Designing a nanobody against a bacterial zinc-binding protein

The target is a bacterial zinc-binding protein, or possibly one domain of it: MSVQCACSAAPKLVFSCSGAADVGEIADQAVRLVSREGRGKMFCLAGIGGRVSGIMRSTEAASGIVAVDGCPLNCARKSLEEAGFTEFKHVQLAALGLNKGQSAVTQESIRLVADSVNAMLDAV

The starting binder is a nanobody (VHH): EVQLVESGGGLVQPGGSLRLSCAASGGTSDYLMWGWFRQAPGKEREFVAAIFTKSGRTAYADSVKGRFTISADNSKNTAYLQMNSLKPEDTAVYYCAKIRFTNKVDWGQGTLVTVSS

Predicted complex (target, then binder):
Amino acid sequence: MSVQCACSAAPKLVFSCSGAADVGEIADQAVRLVSREGRGKMFCLAGIGGRVSGIMRSTEAASGIVAVDGCPLNCARKSLEEAGFTEFKHVQLAALGLNKGQSAVTQESIRLVADSVNAMLDAV
Amino acid sequence: EVQLVESGGGLVQPGGSLRLSCAASGGTSDYLMWGWFRQAPGKEREFVAAIFTKSGRTAYADSVKGRFTISADNSKNTAYLQMNSLKPEDTAVYYCAKIRFTNKVDWGQGTLVTVSS
Repeated sequence: MSVQCACSAAPKLVFSCSGAADVGEIADQAVRLVSREGRGKMFCLAGIGGRVSGIMRSTEAASGIVAVDGCPLNCARKSLEEAGFTEFKHVQLAALGLNKGQSAVTQESIRLVADSVNAMLDAV
Repeated sequence: EVQLVESGGGLVQPGGSLRLSCAASGGTSDYLMWGWFRQAPGKEREFVAAIFTKSGRTAYADSVKGRFTISADNSKNTAYLQMNSLKPEDTAVYYCAKIRFTNKVDWGQGTLVTVSS
């Protein structure tokens, strides 16, 4: 295996909840934006829930993890915890003033959440 | 144990300006951002502006973009909201907040801004 030193750090992973509500859509879109911008890599939360071996192994190797929940049930956080991951940062959209059923899905709300995720990625 | 105190609210005519301040005391915790929120009578509290404490990046609600400017002086543990071109729909109680990396939010008591002839 020929792994270069400059890219030797495993990627930082970001998991979004899969909620259908407005805040779930904002969370999903923000994480996709973060991934597109290259600051972290969006990873499959369903694979954590299903204990999919490739997803589990990659997550164990991650250099940092951020979980993002729009849903007040904190499905992303709980899914990671149930799978045995305890060292990650968490973004909960309610703390940013984005409450379920009251949060327009806009470029501004998506950017706010993406910037919060980026700040968390810098802290992992 | 952090306490946030807003000041600078008041009555102003449409088109006018106000500058809000939020002084924090106590606590030395790392915070993700300062935030300003507002709540008009009969409405839910809504996001107005944020400034990220480490990067200095700012975010604004669409309704205030171009008219309001958030800033912070972290050495004085103070955030500011410069509000220009005020409109009657900006009338609200304005709350400052500090959002922690743990998602816990520390709230100020609020300061009333009334924009009216």

All structures and binding outcomes here come from computation, and none has been measured. Residues are numbered sequentially along each chain, not by an antibody scheme.

The site spans a target strand (His90 to Gln92), the nearby Ala95, Leu96 and Gly97, and a helical stretch from Glu108 to Ala123. Along that stretch, binder Lys65 and Arg57 form salt bridges with target Glu108 and Asp115, respectively, while binder Phe47, Phe52 and Phe101 supply aromatic contacts. Binder Met33 and Phe37 meet target Leu96, and binder Asn103 hydrogen-bonds to the strand. Each variant is compared with the parent sequence, the best design so far.

Q: How does L32H+N103Y, in CDR1 and CDR3, fare?

A: It ranks far worse and is dropped. Binder Leu32 only grazes target Ser116, Ala119 and Met120, but Asn103 hydrogen-bonds to the backbone of target His90 and Gln92. The variant has no reliable placement. Tyrosine is probably too long to reproduce the amide's bonds, although the more polar His32 may also contribute.

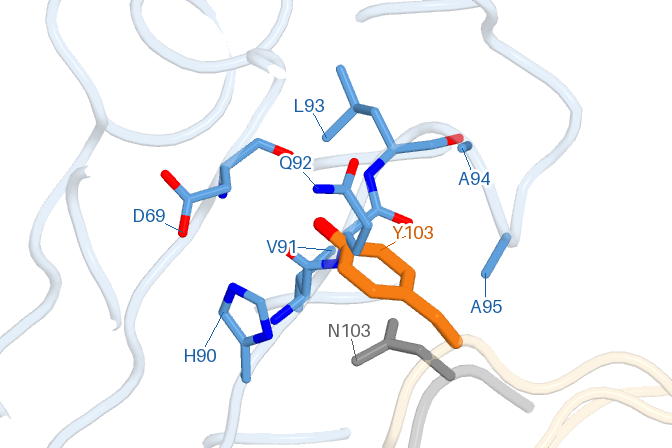
N103Y is overlaid on the parent's pose near target His90, Val91, Gln92 and Ala95, with the old side chain gray, the new one orange and target residues blue. The close-ups each come from a single predicted structure, whose polar contacts are dashed; the text follows the consensus of the predictions, so the two can differ.

Q: What does F101L do in CDR3?

A: The calculation strongly disfavors it. Phe101 rests against target Met120 and Ala123, whereas leucine reaches only Met120. Binder Leu32 gains contact with target Ser116 without making up the loss. Hydrophobicity alone seems insufficient here, and the ring's reach may matter.

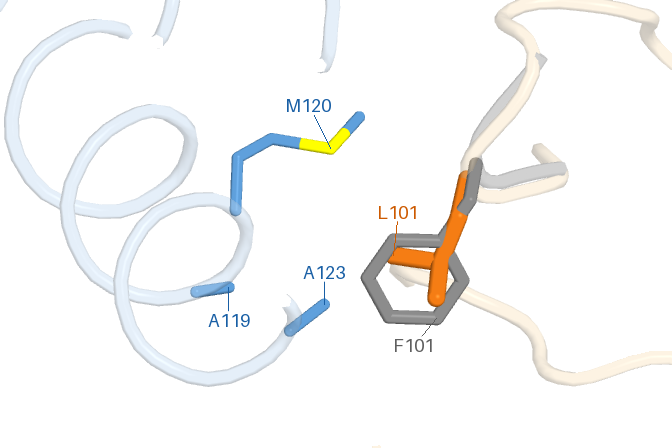
F101L is shown beside target Ala119, Met120 and Ala123.

Q: Where does A50S+F101W, in CDR2 and CDR3, rank?

A: It comes out far behind in the prediction. Ala50 lightly brushes target Leu112 and Phe101 covers target Met120 and Ala123, but the variant cannot be placed with confidence. Tryptophan may be too large, or serine may bring a hydroxyl into nonpolar surroundings.

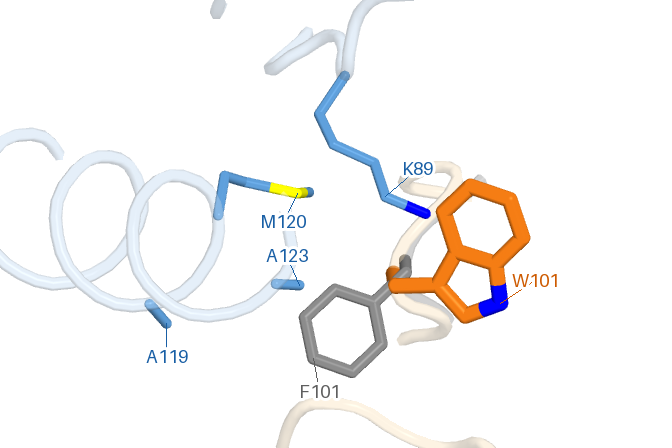
F101W is overlaid on the parent's pose near target Lys89, Ala119, Met120 and Ala123.

Q: What follows from T58L in CDR2?

A: It ranks better and becomes the parent sequence. Neither threonine nor leucine makes steady contact with the target, so the contacts do not explain the gain. An indirect effect on neighboring binder residues such as Arg57 is possible.

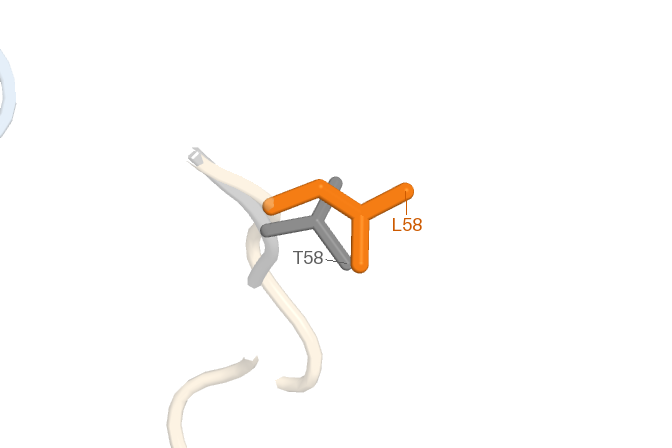
T58L is shown with no target residue close enough to be drawn.

Q: How does F52V, in CDR2, compare?

A: This variant is strongly disfavored by the calculation. In the parent sequence, Phe52 lies across target Leu112, Asp115 and Ser116. With valine, no dependable binding arrangement emerges, plausibly because a short, branched side chain cannot span that turn of helix.

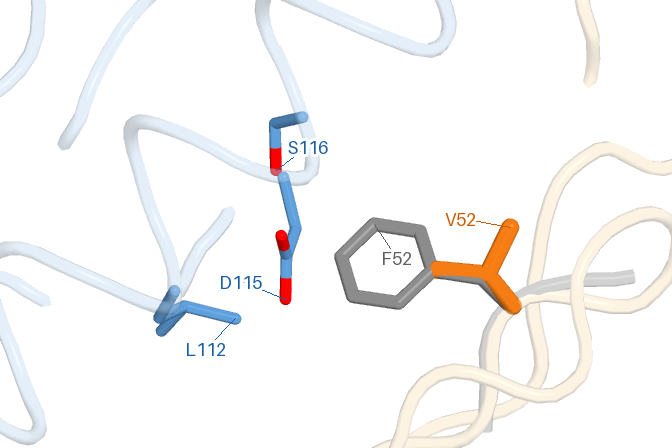
F52V is overlaid on the parent's pose beside target Leu112, Asp115 and Ser116.

Q: What is the effect of R57D in CDR2?

A: It ranks far worse. Arg57 forms a salt bridge with target Asp115, though it also sits near the positive target Arg111. Aspartate could in principle pair with that arginine, yet the variant has no trustworthy pose. Losing the bridge and facing Asp115 with a like charge probably outweighs any such benefit.

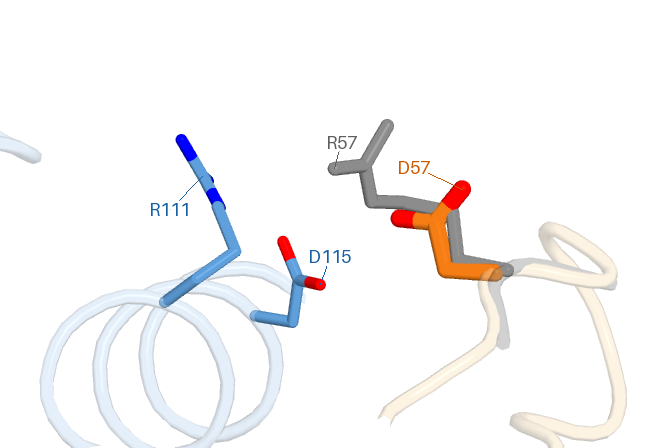
R57D is overlaid on the parent's pose near target Arg111 and Asp115.

Q: How does L32P fare in CDR1?

A: The prediction puts it far behind. Leu32 only skims target Ser116, Ala119 and Met120, yet proline leaves the binder's placement uncertain. Such light contacts hardly explain the result. Proline restricts the backbone and lacks an amide hydrogen, so it may distort the loop.

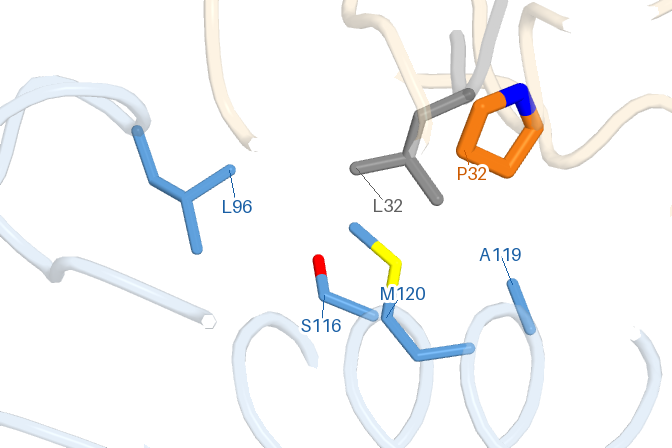
L32P is shown with target Leu96, Ser116, Ala119 and Met120.

Q: What happens with I99W+N103S, both in CDR3?

A: The pair ranks far worse. Ile99 lies just within reach of target Ala95 and Leu96, and Asn103 bonds to the target strand. The variant yields no reliable complex. Tryptophan may crowd the interface and serine may fall short of the strand, but their effects cannot be separated.

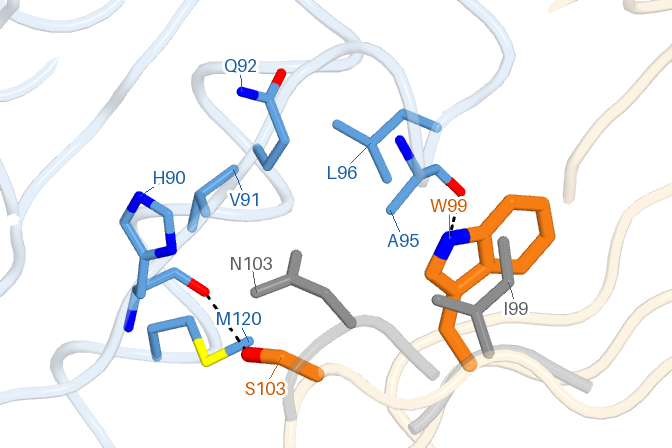
I99W+N103S is shown with target His90, Val91, Gln92, Ala95, Leu96 and Met120.

Q: Where does F52G rank?

A: It comes out far behind in the prediction. Glycine removes the side chain that covers target Leu112, Asp115 and Ser116, and no convincing pose remains. Together with the valine result, this suggests that lost contact surface is the shared problem, though glycine may also loosen CDR2.

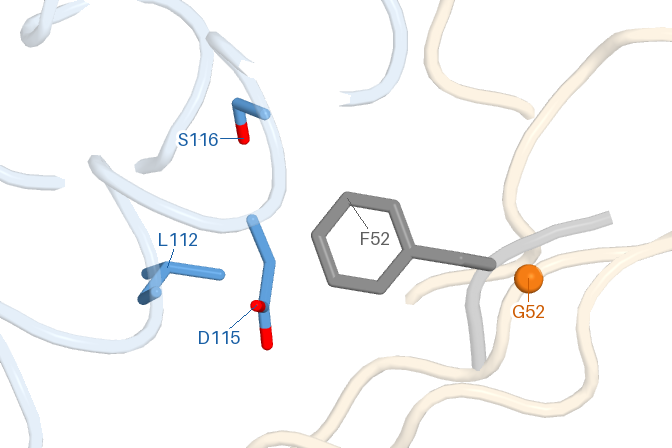
F52G is overlaid on the parent's pose beside target Leu112, Asp115 and Ser116.

Q: How does I99L+F101Y, in CDR3, compare?

A: It ranks about level, so the parent sequence stays. Leu99, like isoleucine, only brushes target Ala95 and Leu96. Tyr101 keeps target Met120 and Ala123 but loses Ala119, which Phe101 touches in this parent, while binder Leu32 closes in on Ala119 and Met120. These conservative substitutions appear to redistribute contact with little net effect.

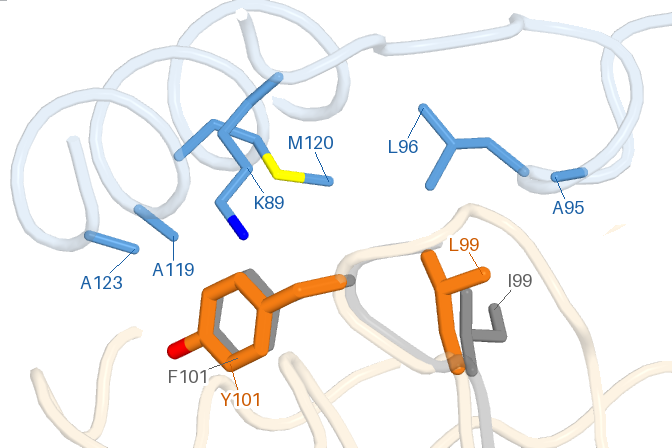
I99L+F101Y is shown with target Ala95, Leu96, Ala119, Met120 and Ala123.

Q: What does A59G+F101Y, in CDR2 and CDR3, do?

A: The calculation favors it, and both substitutions enter the parent sequence. Gly59 gives up alanine's contact with target Leu112, while Tyr101 retains phenylalanine's contacts with target Ala119, Met120 and Ala123. The contacts therefore do not explain the gain. Glycine might let the backbone settle differently, but neither substitution is tested alone.

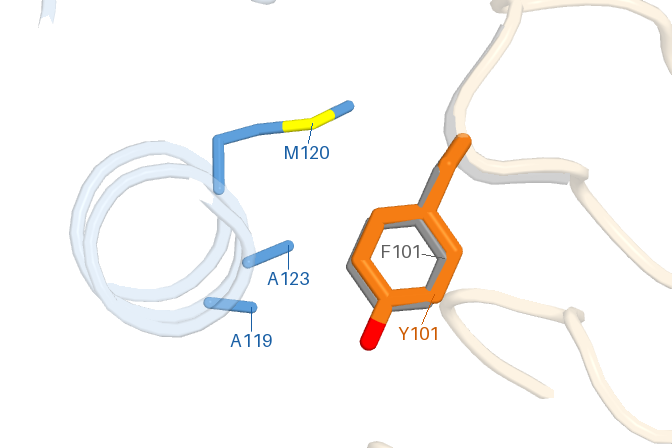
F101Y is shown beside target Ala119, Met120 and Ala123.

Q: What follows from F52T?

A: It ranks far worse. The ring that lies over target Leu112, Asp115 and Ser116 is gone, and the binder has no well-defined placement. Threonine is about the size of valine, and its hydroxyl apparently cannot compensate for the missing surface.

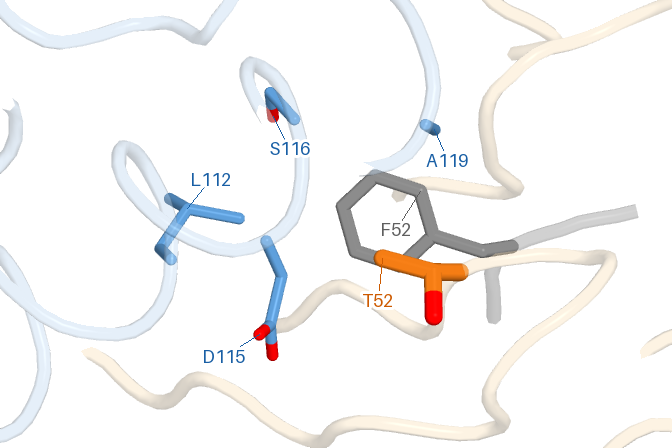
F52T is shown with target Leu112, Asp115, Ser116 and Ala119.

Q: How does L32I+Y101M fare?

A: It comes out behind in the prediction. Ile32 makes firmer contact with target Ala119 than leucine does, while Met101 keeps target Met120 and Ala123 but loses tyrosine's contact with Ala119. Flexible methionine may replace the ring only in part, although the branching of Ile32 could also carry a cost.

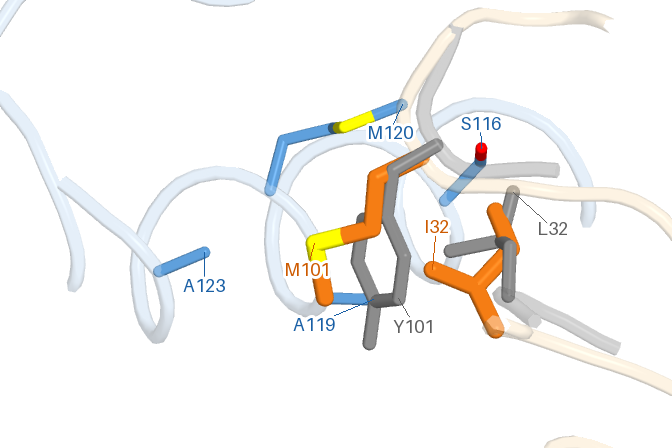
L32I+Y101M is shown with target Ser116, Ala119, Met120 and Ala123.

Q: What is the effect of M33F+V105Y, in CDR1 and CDR3?

A: The pair is strongly disfavored by the calculation. Met33 sits against target Leu96 and Val105 against target Ala95, whereas the variant cannot be positioned reliably. This small nonpolar patch may lack room for one or both added rings.

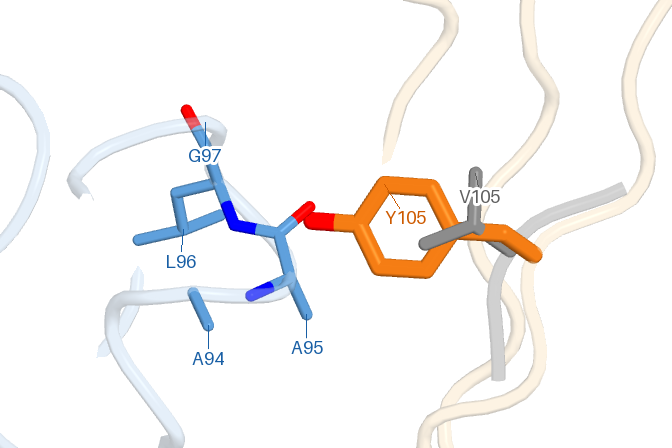
V105Y is overlaid on the parent's pose near target Ala94, Ala95, Leu96 and Gly97.

Q: Where does Y101S+N103D rank?

A: It ranks far worse. Ser101 keeps only target Met120 from tyrosine's contacts. Asp103 forms a salt bridge with target Arg77 in place of asparagine's hydrogen bonds to the strand. Binder Thr102 picks up a bond to the backbone of target His90, among other new contacts, but binder Met33 and Val105 lose target Leu96 and Ala95. The interface seems to shift, and the added salt bridge does not rescue it.

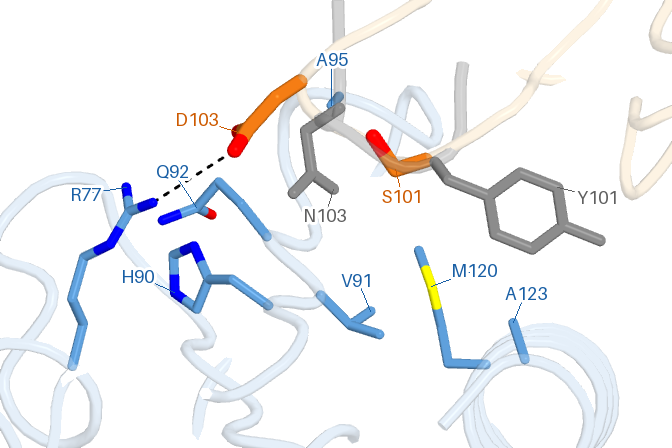
Y101S+N103D is shown with target Arg77, His90, Gln92, Met120 and Ala123.

Q: What happens with M33L+I99L, in CDR1 and CDR3?

A: It comes out ahead in the prediction and becomes the parent sequence. Leu33 touches target Leu96 more lightly than methionine does, but Leu99 now rests against it, where isoleucine only grazes target Ala95. Binder Leu32 gains target Ala119 and Met120, and binder Glu44 gains target Asn99, while Val105 loses Ala95. The two leucines may fit well jointly, since I99L brings no net gain when paired with F101Y.

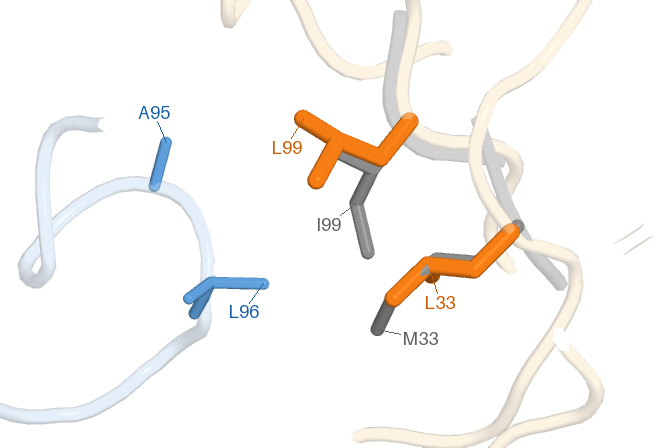
M33L+I99L is shown beside target Ala95 and Leu96.

Q: How does F52L+L99I compare?

A: The calculation strongly disfavors it. Leu52 still reaches target Leu112, Asp115 and Ser116, while Ile99 trades target Leu96 for Ala95. Binder Asn103 gains target Val91, but Leu32 loses target Met120, and binder Glu44 and Arg45 lose target Asn99. Leucine may cover the helix less fully than a ring, or Ile99 may leave Leu96 poorly covered now that Met33 is gone.

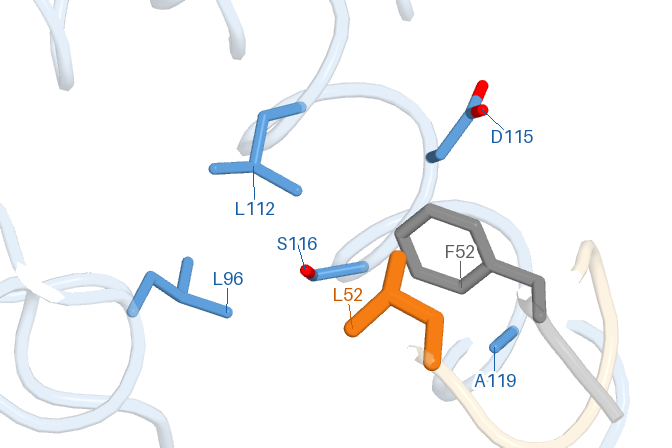
F52L is shown with target Leu96, Leu112, Asp115, Ser116 and Ala119.

The best design carries M33L+T58L+A59G+I99L+F101Y: EVQLVESGGGLVQPGGSLRLSCAASGGTSDYLLWGWFRQAPGKEREFVAAIFTKSGRLGYADSVKGRFTISADNSKNTAYLQMNSLKPEDTAVYYCAKLRYTNKVDWGQGTLVTVSS

It ranks far better than the starting nanobody, and its interface is predicted with confidence.

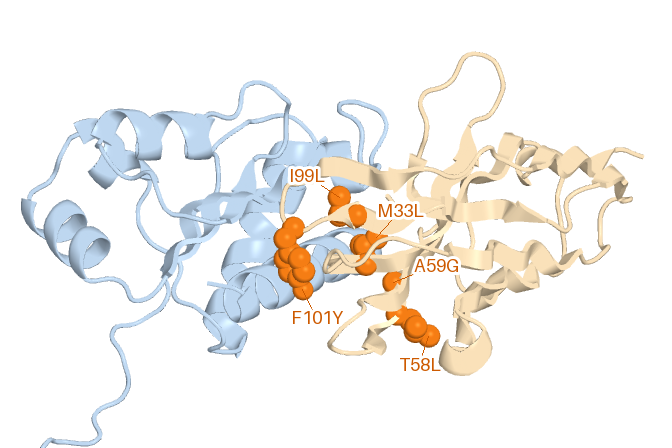
The whole final complex is shown with the target pale blue, the binder pale orange and the side chains that differ from the start as orange spheres.

Against this target, the predictions favor aromatic rings along the helix: binder Phe52 over target Leu112, Asp115 and Ser116, and tyrosine or phenylalanine at binder position 101 over target Met120 and Ala123. They also favor moderate aliphatic side chains, with binder Leu32 beside target Ala119 and Met120, and binder Leu99, accompanied by Leu33, at target Leu96. Framework Phe37 and Phe47 extend this surface around target Gly97. Binder Leu58 helps and Gly59 belongs to a favored pair, though neither has steady target contact.

For polar contacts, the favored designs keep binder Arg57 opposite target Asp115 and the amide of binder Asn103 against the backbone of target His90 and Gln92, although Asn103 is only ever changed alongside another residue. The modelled framework adds links from Lys65, Asp62 and the Arg45 backbone to target Glu108, Thr106 and Asn99, respectively, none probed by substitution.

The predictions argue against small side chains at binder position 52, an acid at 57, proline at 32 and leucine at 101. Less certainly, because the evidence comes from paired substitutions, they also discourage replacing Asn103, putting tryptophan, methionine or serine at 101, and adding bulky rings at 33, 99 or 105.